# Mutating a nanobody against a CARD domain-containing protein

The target was a CARD domain-containing protein from Clupeocephala, possibly just one domain of it.

Target sequence: MKEKLSKVRPEFVEKVSEEILKRLLDDLLSDGVFNHSEIEGILQKNPIRADKARDTIDAVINKGQRACRLMIKRLHHRDPTLSNQLGLATN

Starting nanobody, numbered sequentially along the chain: QLQLVESGGGLVQAGGSMRLSCAASGFIGNYAIGWHRQAPGKQRELVAKILYLTTDYDDSVKGRFTISRDNTKNTVYLQMNSLKVEDTAVYYCAAFRYAGDDYYDYWGQGTQVTVSS

The two are predicted to dock like this:
């Protein structure tokens, strides 16, 4: 799962919308992948959408395989078109 | 042990407005909070939910209902405008979160909303 996310990182950063990023952060908070302090850090440190996307995906990759699996699952739920474009189809 | 108590329900004429409150016994900032409703003979359905960064509404209430949160009071509100007879139901406040692999949900007792024609 970490390798899948690392491979798609450039296209994810380019294409993910700010609205989808917020929904992913809410999902990952609910999943226990991030806490409130981590989400506030991502949002406050990065005023630009692409930098928010970089910090989010890099933080998930650094948290390990379970976090990556959950992010792939939540991205497919929130933006199935982008998930399919990235080749993150579920199985 | 989060406890949720709904208030603000009652009888209202169609086209009217009503505000529901959900008081929580503790901090709710890390919960997804939702209002659900159950009409007689129907399954309970999600009406609105508020997360940390986003909100969601059922299509049947968009533009008429607004969910909001006051974390300093540990309270969530549902403002209901342009009420219709089909909005008649028992309204439940619910809070949800994960803790590791565990899922927790907490529910209030419900408050009746009756919309008369």
């Amino acid at each position: 799962m970490k390798e899948k996310l690392s491979k798609v990182r450039p296209e994810f950063v380019e294409k993910v919308s700010e609205e989808i990023l917020k929904r992913l952060l809410d999902d990952l908070l609910s999943d226990g992948v991030f806490n409130h302090s981590e989400i506030e850090g991502i949002l406050q440190k990065n005023p630009i959408r692409a930098d928010k996307a970089r910090d989010t995906i890099d933080a998930v990759i650094n948290k390990g395989q379970r976090a990556c699996r959950l992010m792939i699952k939540r991205l497919h739920h929130r933006d199935p078109t982008l998930s399919n474009q990235l080749g993150l189809a579920t199985n | 042990q989060l406890q949720l108590v709904e208030s603000g329900g009652g009888l209202v004429q169609a086209g009217g407005s009503m505000r529901l409150s959900c008081a929580a016994s503790g901090f709710i900032g890390n919960y997804a909070i939702g209002w659900h409703r159950q009409a007689p003979g129907k399954q309970r359905e999600l009406v609105a939910k508020i997360l940390y960064l986003t909100t969601d509404y059922d299509d049947s209430v968009k533009g008429r209902f607004t969910i909001s949160r006051d974390n300093t009071k540990n309270t969530v509100y549902l403002q209901m405008n342009s009420l219709k007879v089909e909005d008649t139901a028992v309204y439940y406040c619910a809070a949800f979160r994960y803790a590791g692999d565990d899922y927790y949900d907490y529910w209030g007792q419900g408050t009746q909303v009756t919309v008369s024609s």

Every structure and outcome here reflects a computed view of the interface, and none was measured in a lab.

## L51->H

The first mutant replaced L51, in the binder's CDR2 loop, with histidine. The leucine had rested against the target's D26. Predicted binding improved greatly, and this mutant became the best design so far.

H51 still lay against D26 and added a hydrogen bond to the target's S30. Elsewhere, the binder's N30 backbone bonded to S30, its R97 settled against the same serine, and its G100 backbone bonded to the target's D31. Histidine offers both bulk and polar atoms, which probably suited this polar patch better than leucine did.

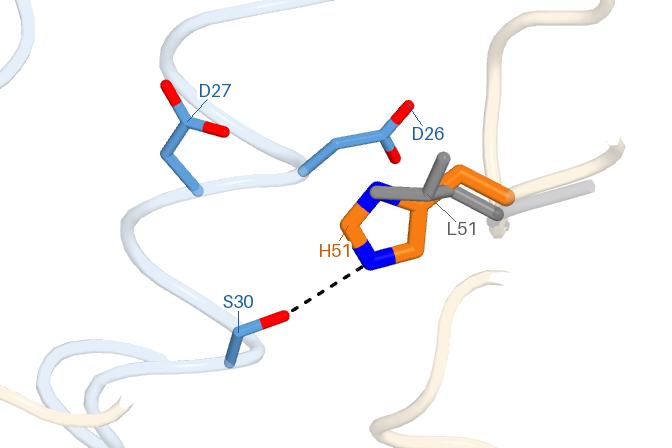
L51->H, with the old side chain in gray, the new one in orange and target residues D26, D27 and S30 in blue. These views use one predicted model apiece and draw its polar contacts as dashes; some don't hold up in repeat predictions, and the text doesn't count them.

## Y52->E

Next, the binder's Y52 became glutamate. The tyrosine had touched the target's L29, H36, I39 and E40, hydrogen bonding to E40 and, through its backbone, to D26. With Y52->E, the binder was predicted to grip the target far less well than the best design so far.

E52 kept the backbone bond and the L29 contact and formed a hydrogen bond to H36, but it lost I39 and E40. The missing ring was a likely cause, perhaps compounded by placing a negative charge near E40.

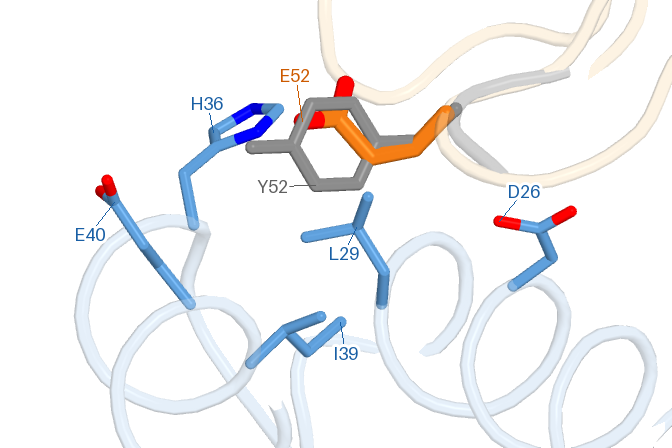
Y52->E beside target residues D26, L29, H36, I39 and E40.

## T54->W

The binder's T54 sat against the target's K22 and R23 and hydrogen bonded to D26 through both backbone and side chain. Changing it to tryptophan was predicted to reduce affinity sharply.

The mutant could not be placed reliably on the target, so there were no new contacts to interpret. A large indole ring may simply not fit where a small hydroxyl group had met D26.

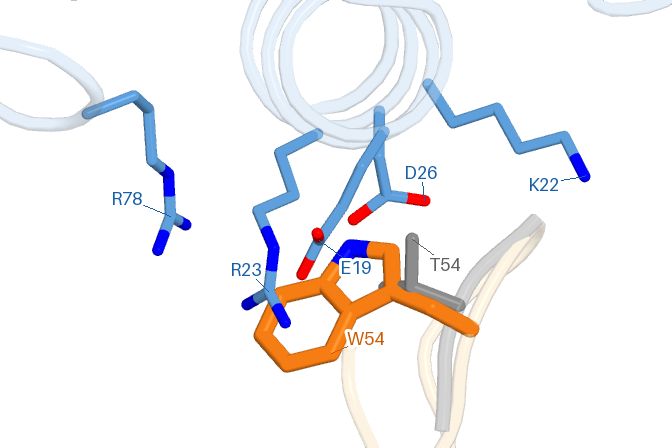
T54->W with target residues E19, K22, R23, D26 and R78.

## T54->Q

Glutamine was then tried in place of the same threonine, the partner of the target's K22, R23 and D26. Predicted affinity was severely compromised, and T54 stayed.

Again, no dependable binding geometry emerged. Glutamine can form hydrogen bonds, but its polar group lies farther from the backbone. Together with the tryptophan result, this suggested that the site needed a short side chain able to bond to D26.

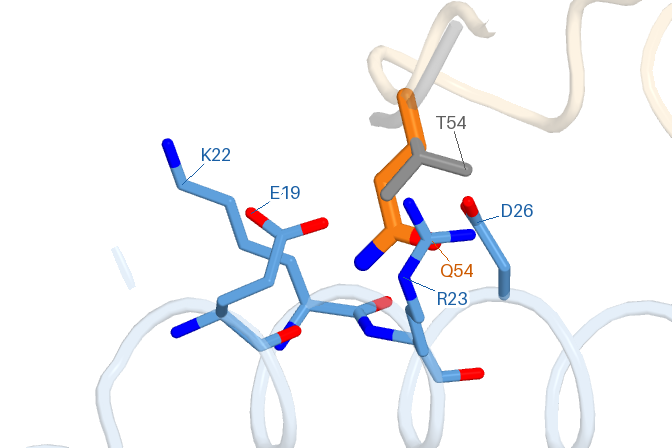
T54->Q laid onto the earlier design's pose, with target residues E19, K22, R23 and D26.

## L53->Q

This mutant put glutamine at the binder's L53, which had nestled among the target's K22, L25, D26, I39 and L43 while its backbone bonded to D26. The result was a large loss in predicted binding relative to the best design so far.

The modelled complex was too uncertain to read. The target's L25, I39 and L43 form a greasy patch, however, and burying an amide there would probably cost its bonds to water with little in return.

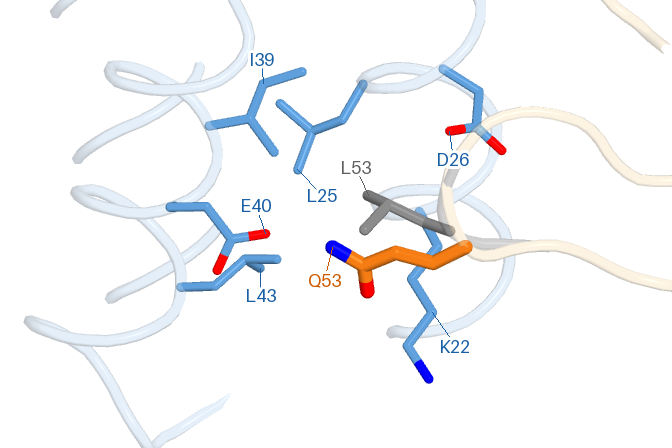
L53->Q superimposed on the earlier design's pose, with target residues K22, L25, D26, I39, E40 and L43.

## A99->L

In the binder's CDR3 loop, A99 only grazed the target's S30, D31 and R74. After its mutation to leucine, predicted binding improved, making L51->H + A99->L the best design so far.

L99 pressed against D31, and the binder's H51 gained a hydrogen bond to the backbone of the target's D26. The longer side chain seems to have filled space that alanine could not reach, and it may have helped CDR2 settle too.

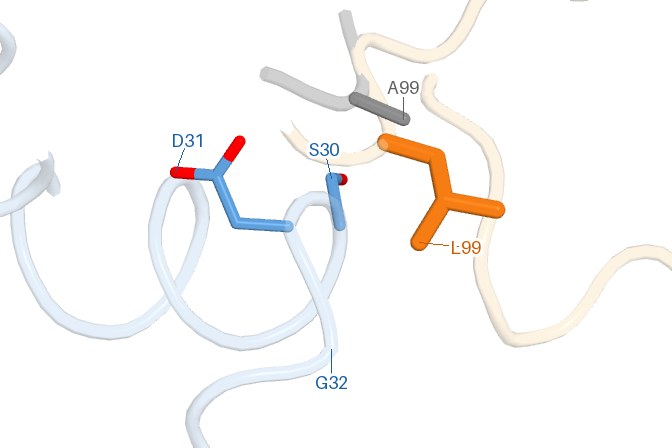
A99->L near target residues S30, D31 and G32.

## L99->Q

The binder's new L99, lying against the target's D31, was changed to glutamine. With this mutation, the modelled grip on the target was much weaker, so leucine was retained.

Q99 made only glancing contact with the target's S30, D31 and R66, and the binder's G100 lost its backbone bond to D31. Length alone was apparently not enough. Leucine's branched, nonpolar shape probably held the loop against the target in a way that neither alanine nor glutamine matched.

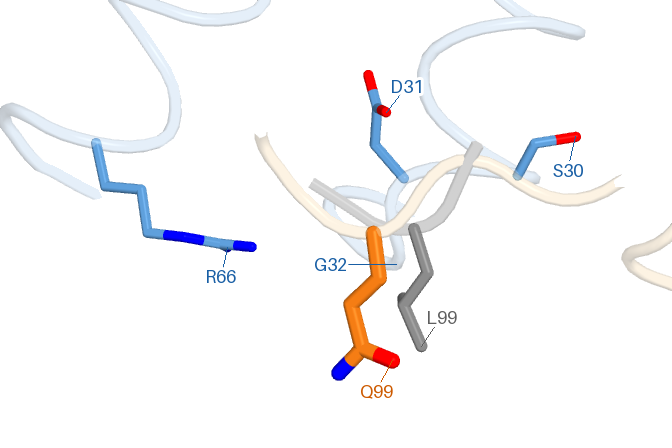
L99->Q with target residues S30, D31, G32 and R66.

## T55->I

Back in CDR2, the binder's T55 just brushed the target's R23. Replacing it with isoleucine was predicted to leave affinity about the same, and the mutation was not carried forward.

I55 made no lasting contact with the target. Since neither side chain did much at the interface, exchanging a polar one for a greasy one probably had little to affect.

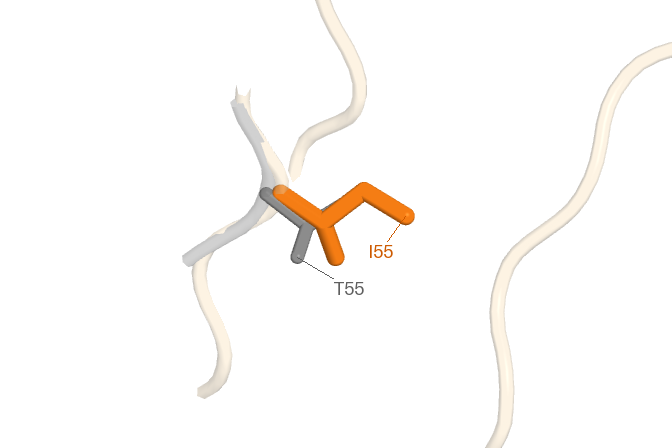
T55->I, with no target residue close enough to be drawn.

## H51->N

Asparagine replaced the binder's H51, which had leaned on the target's D26 and hydrogen bonded to its backbone and to S30. Computed affinity fell, and histidine kept its place.

N51 still touched D26 but made neither hydrogen bond. The binder also lost the N30 backbone bond to S30, the L53 contact with the target's I39 and the L99 contact with D31, although its Y98 gained a backbone bond to S30. Histidine seemed to combine a reach and a polarity that asparagine and leucine each supplied only in part.

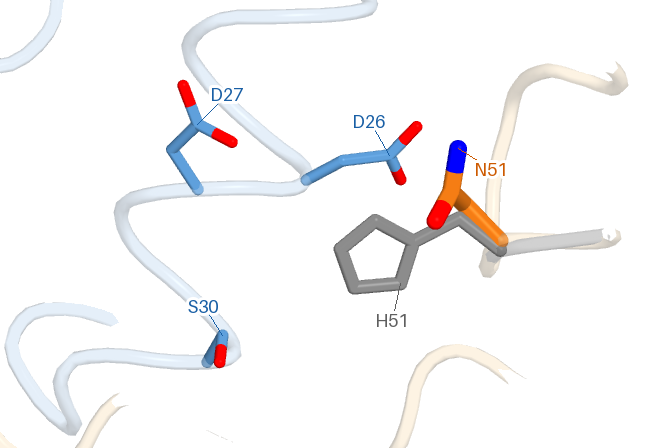
H51->N beside target residues D26, D27 and S30.

## L53->H

Histidine was tried at the binder's L53, which lay in the hollow lined by the target's K22, L25, D26, I39 and L43. The prediction was a heavy loss of binding compared with the best design so far.

As with glutamine, no trustworthy pose was found. Both replacements are more polar than leucine and differently shaped, so the hollow probably favored a snug aliphatic side chain.

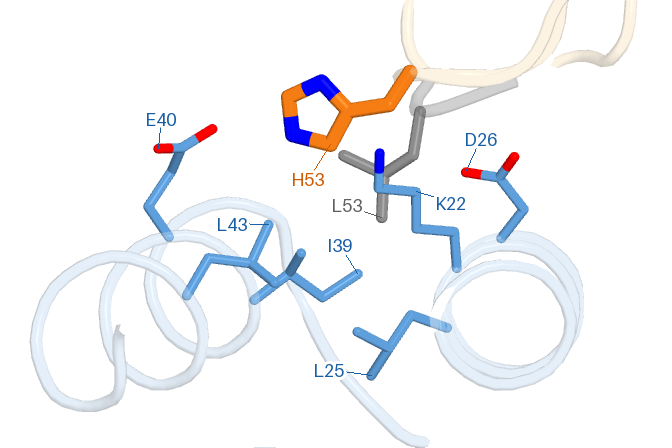
L53->H laid onto the earlier design's pose, with target residues K22, L25, D26, I39, E40 and L43.

## Y52->H

The binder's Y52, spanning the target's L29, H36, I39 and E40, was mutated to histidine. Predicted binding deteriorated markedly.

H52 preserved the backbone bond to the target's D26 and still touched L29 and H36, but the contacts with I39 and E40 vanished, including the hydrogen bond. A smaller aromatic ring appeared to cover only the near part of tyrosine's site.

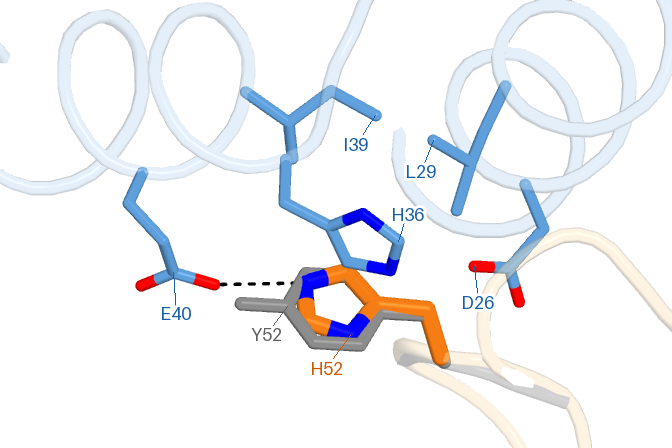
Y52->H among target residues D26, L29, H36, I39 and E40.

## G100->W

The binder's G100, in CDR3, used its backbone to hydrogen bond to the target's D31 and R74. With tryptophan there, the binder was expected to hold the target less tightly.

W100 lay against the target's G32, V33, R66 and L70 and made a backbone-to-backbone bond with D31. However, its bond to R74 was gone, as was the contact between the binder's L99 and D31. The added surface apparently did not repay the disturbance to the loop.

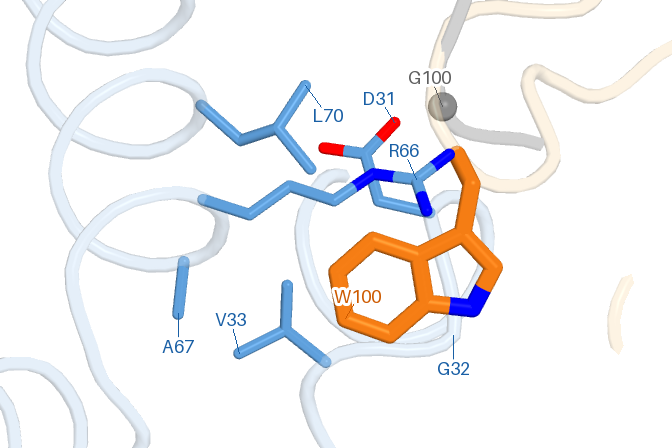
G100->W with target residues D31, G32, V33, R66, A67 and L70.

## G100->Y

Tyrosine was substituted for the same glycine, whose backbone had linked the target's D31 and R74. Compared with the best design so far, this mutation was predicted to cut affinity steeply.

Y100 touched and hydrogen bonded to the target's R66, but neither backbone bond survived. Making room for the ring may have shifted the binder's main chain away from its partners.

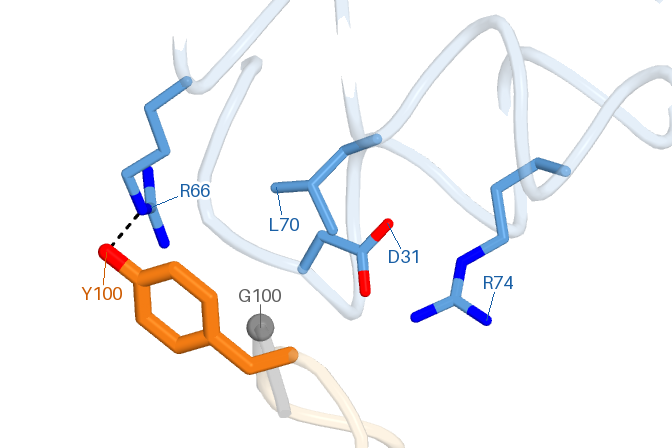
G100->Y near target residues D31, R66, L70 and R74.

## G100->F

Another mutant exchanged the binder's G100, bonded to the target's D31 and R74, for phenylalanine. Modelled affinity was badly compromised.

F100 rested on the target's R66 and lacked glycine's backbone bonds. The similar outcomes with and without tyrosine's hydroxyl suggested that the trouble lay in accommodating the ring.

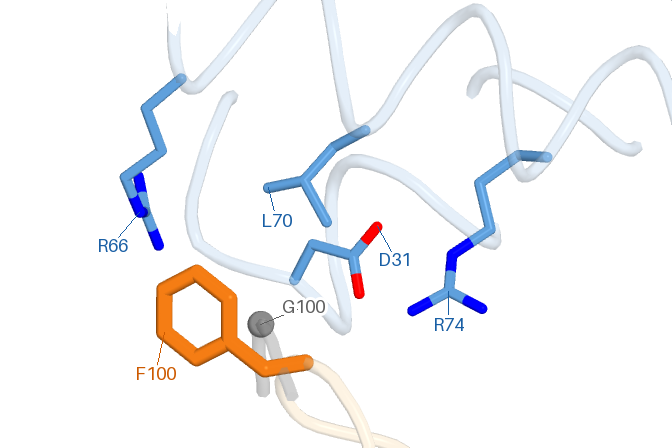
G100->F beside target residues D31, R66, L70 and R74.

## G100->D

Aspartate brought a short, negatively charged side chain to the binder's position 100, where glycine had bonded to the target's D31 and R74. The result was a loss in predicted binding.

D100 formed a salt bridge with the target's R69 and kept the backbone bond to R74, but gave up the one to D31. The charge suited the nearby arginines, yet that seemingly could not offset the lost bond and possible repulsion from D31.

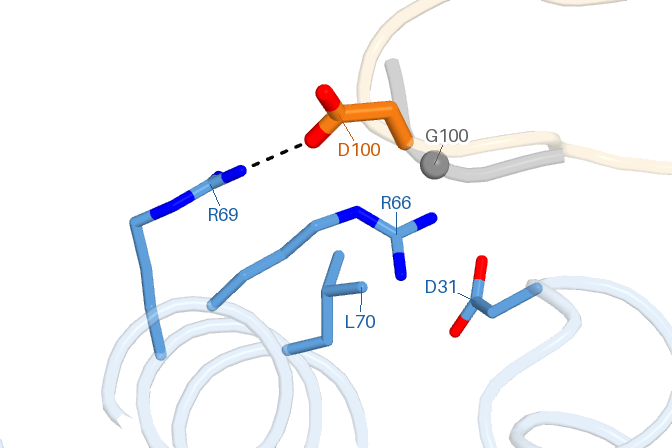
G100->D with target residues D31, R66, R69 and L70.

## G100->R

Arginine, long and positively charged, was also tried in place of the binder's G100, the link to the target's D31 and R74. Computed binding deteriorated greatly, and glycine remained.

R100 merely skimmed the target's R66, the backbone bonds disappeared, and the binder's L99 came away from D31. Repulsion from the target's arginines probably added to the cost of fitting a side chain here. Across this position, mutants that kept some backbone bonding suffered less than those that kept none.

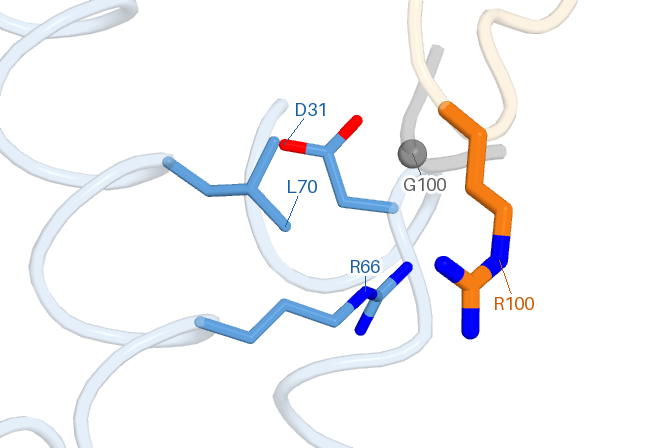
G100->R near target residues D31, R66 and L70.

## Y52->N

Asparagine replaced the binder's Y52, which had covered the target's L29, H36, I39 and E40 and bonded to D26 and E40. With Y52->N, the predicted grip was far weaker.

N52 touched L29 and hydrogen bonded to H36, but lost I39, E40 and the backbone bond to D26. Like glutamate and histidine, it was probably too small to do tyrosine's job.

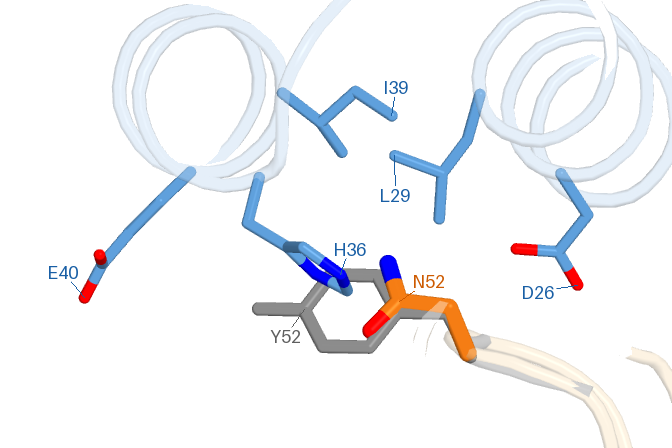
Y52->N with target residues D26, L29, H36, I39 and E40.

## The final design: L51->H + A99->L

The best design overall carried L51->H + A99->L. Its interface was modelled with confidence, and it was predicted to bind far better than the starting nanobody.

Final sequence: QLQLVESGGGLVQAGGSMRLSCAASGFIGNYAIGWHRQAPGKQRELVAKIHYLTTDYDDSVKGRFTISRDNTKNTVYLQMNSLKVEDTAVYYCAAFRYLGDDYYDYWGQGTQVTVSS

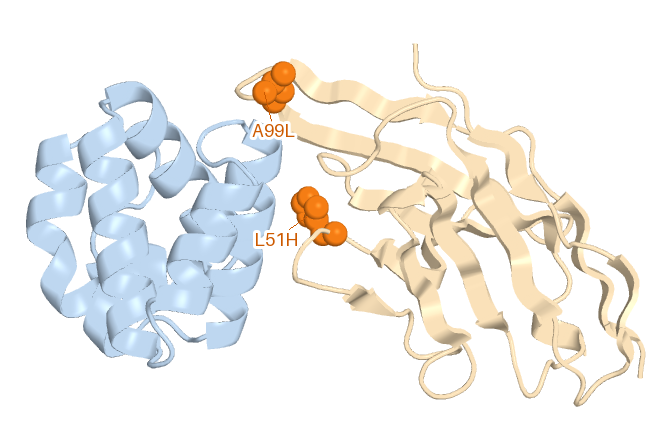
The whole final complex, with the target in pale blue, the binder in pale orange and the side chains from L51->H + A99->L as orange spheres.

## What this target wants from a binder

The predictions favored a CDR2 loop gathered around the target's D26, with a distinct job for each binder position. Histidine at 51 bridged the target's D26 and S30. Tyrosine at 52 stretched across L29, H36 and I39 to bond with E40. Leucine at 53 filled the greasy patch at L25, I39 and L43, and a compact threonine at 54 offered its hydroxyl to D26. Position 55 tolerated isoleucine without benefit.

In CDR3, they favored leucine at 99 against the target's D31, and glycine at 100 with its backbone bonded to D31 and R74. Salt bridges also joined the binder's D56 to the target's R23 and the binder's D101 to the target's R69 and K73, though no mutant tested their worth.

The changes to avoid, by these predictions, were smaller side chains at 52, polar ones at 53 or 99, longer ones at 54, and bulky or charged ones at 100. New contacts were favored when they added to the existing backbone hydrogen bonds, and disfavored when they came at those bonds' expense.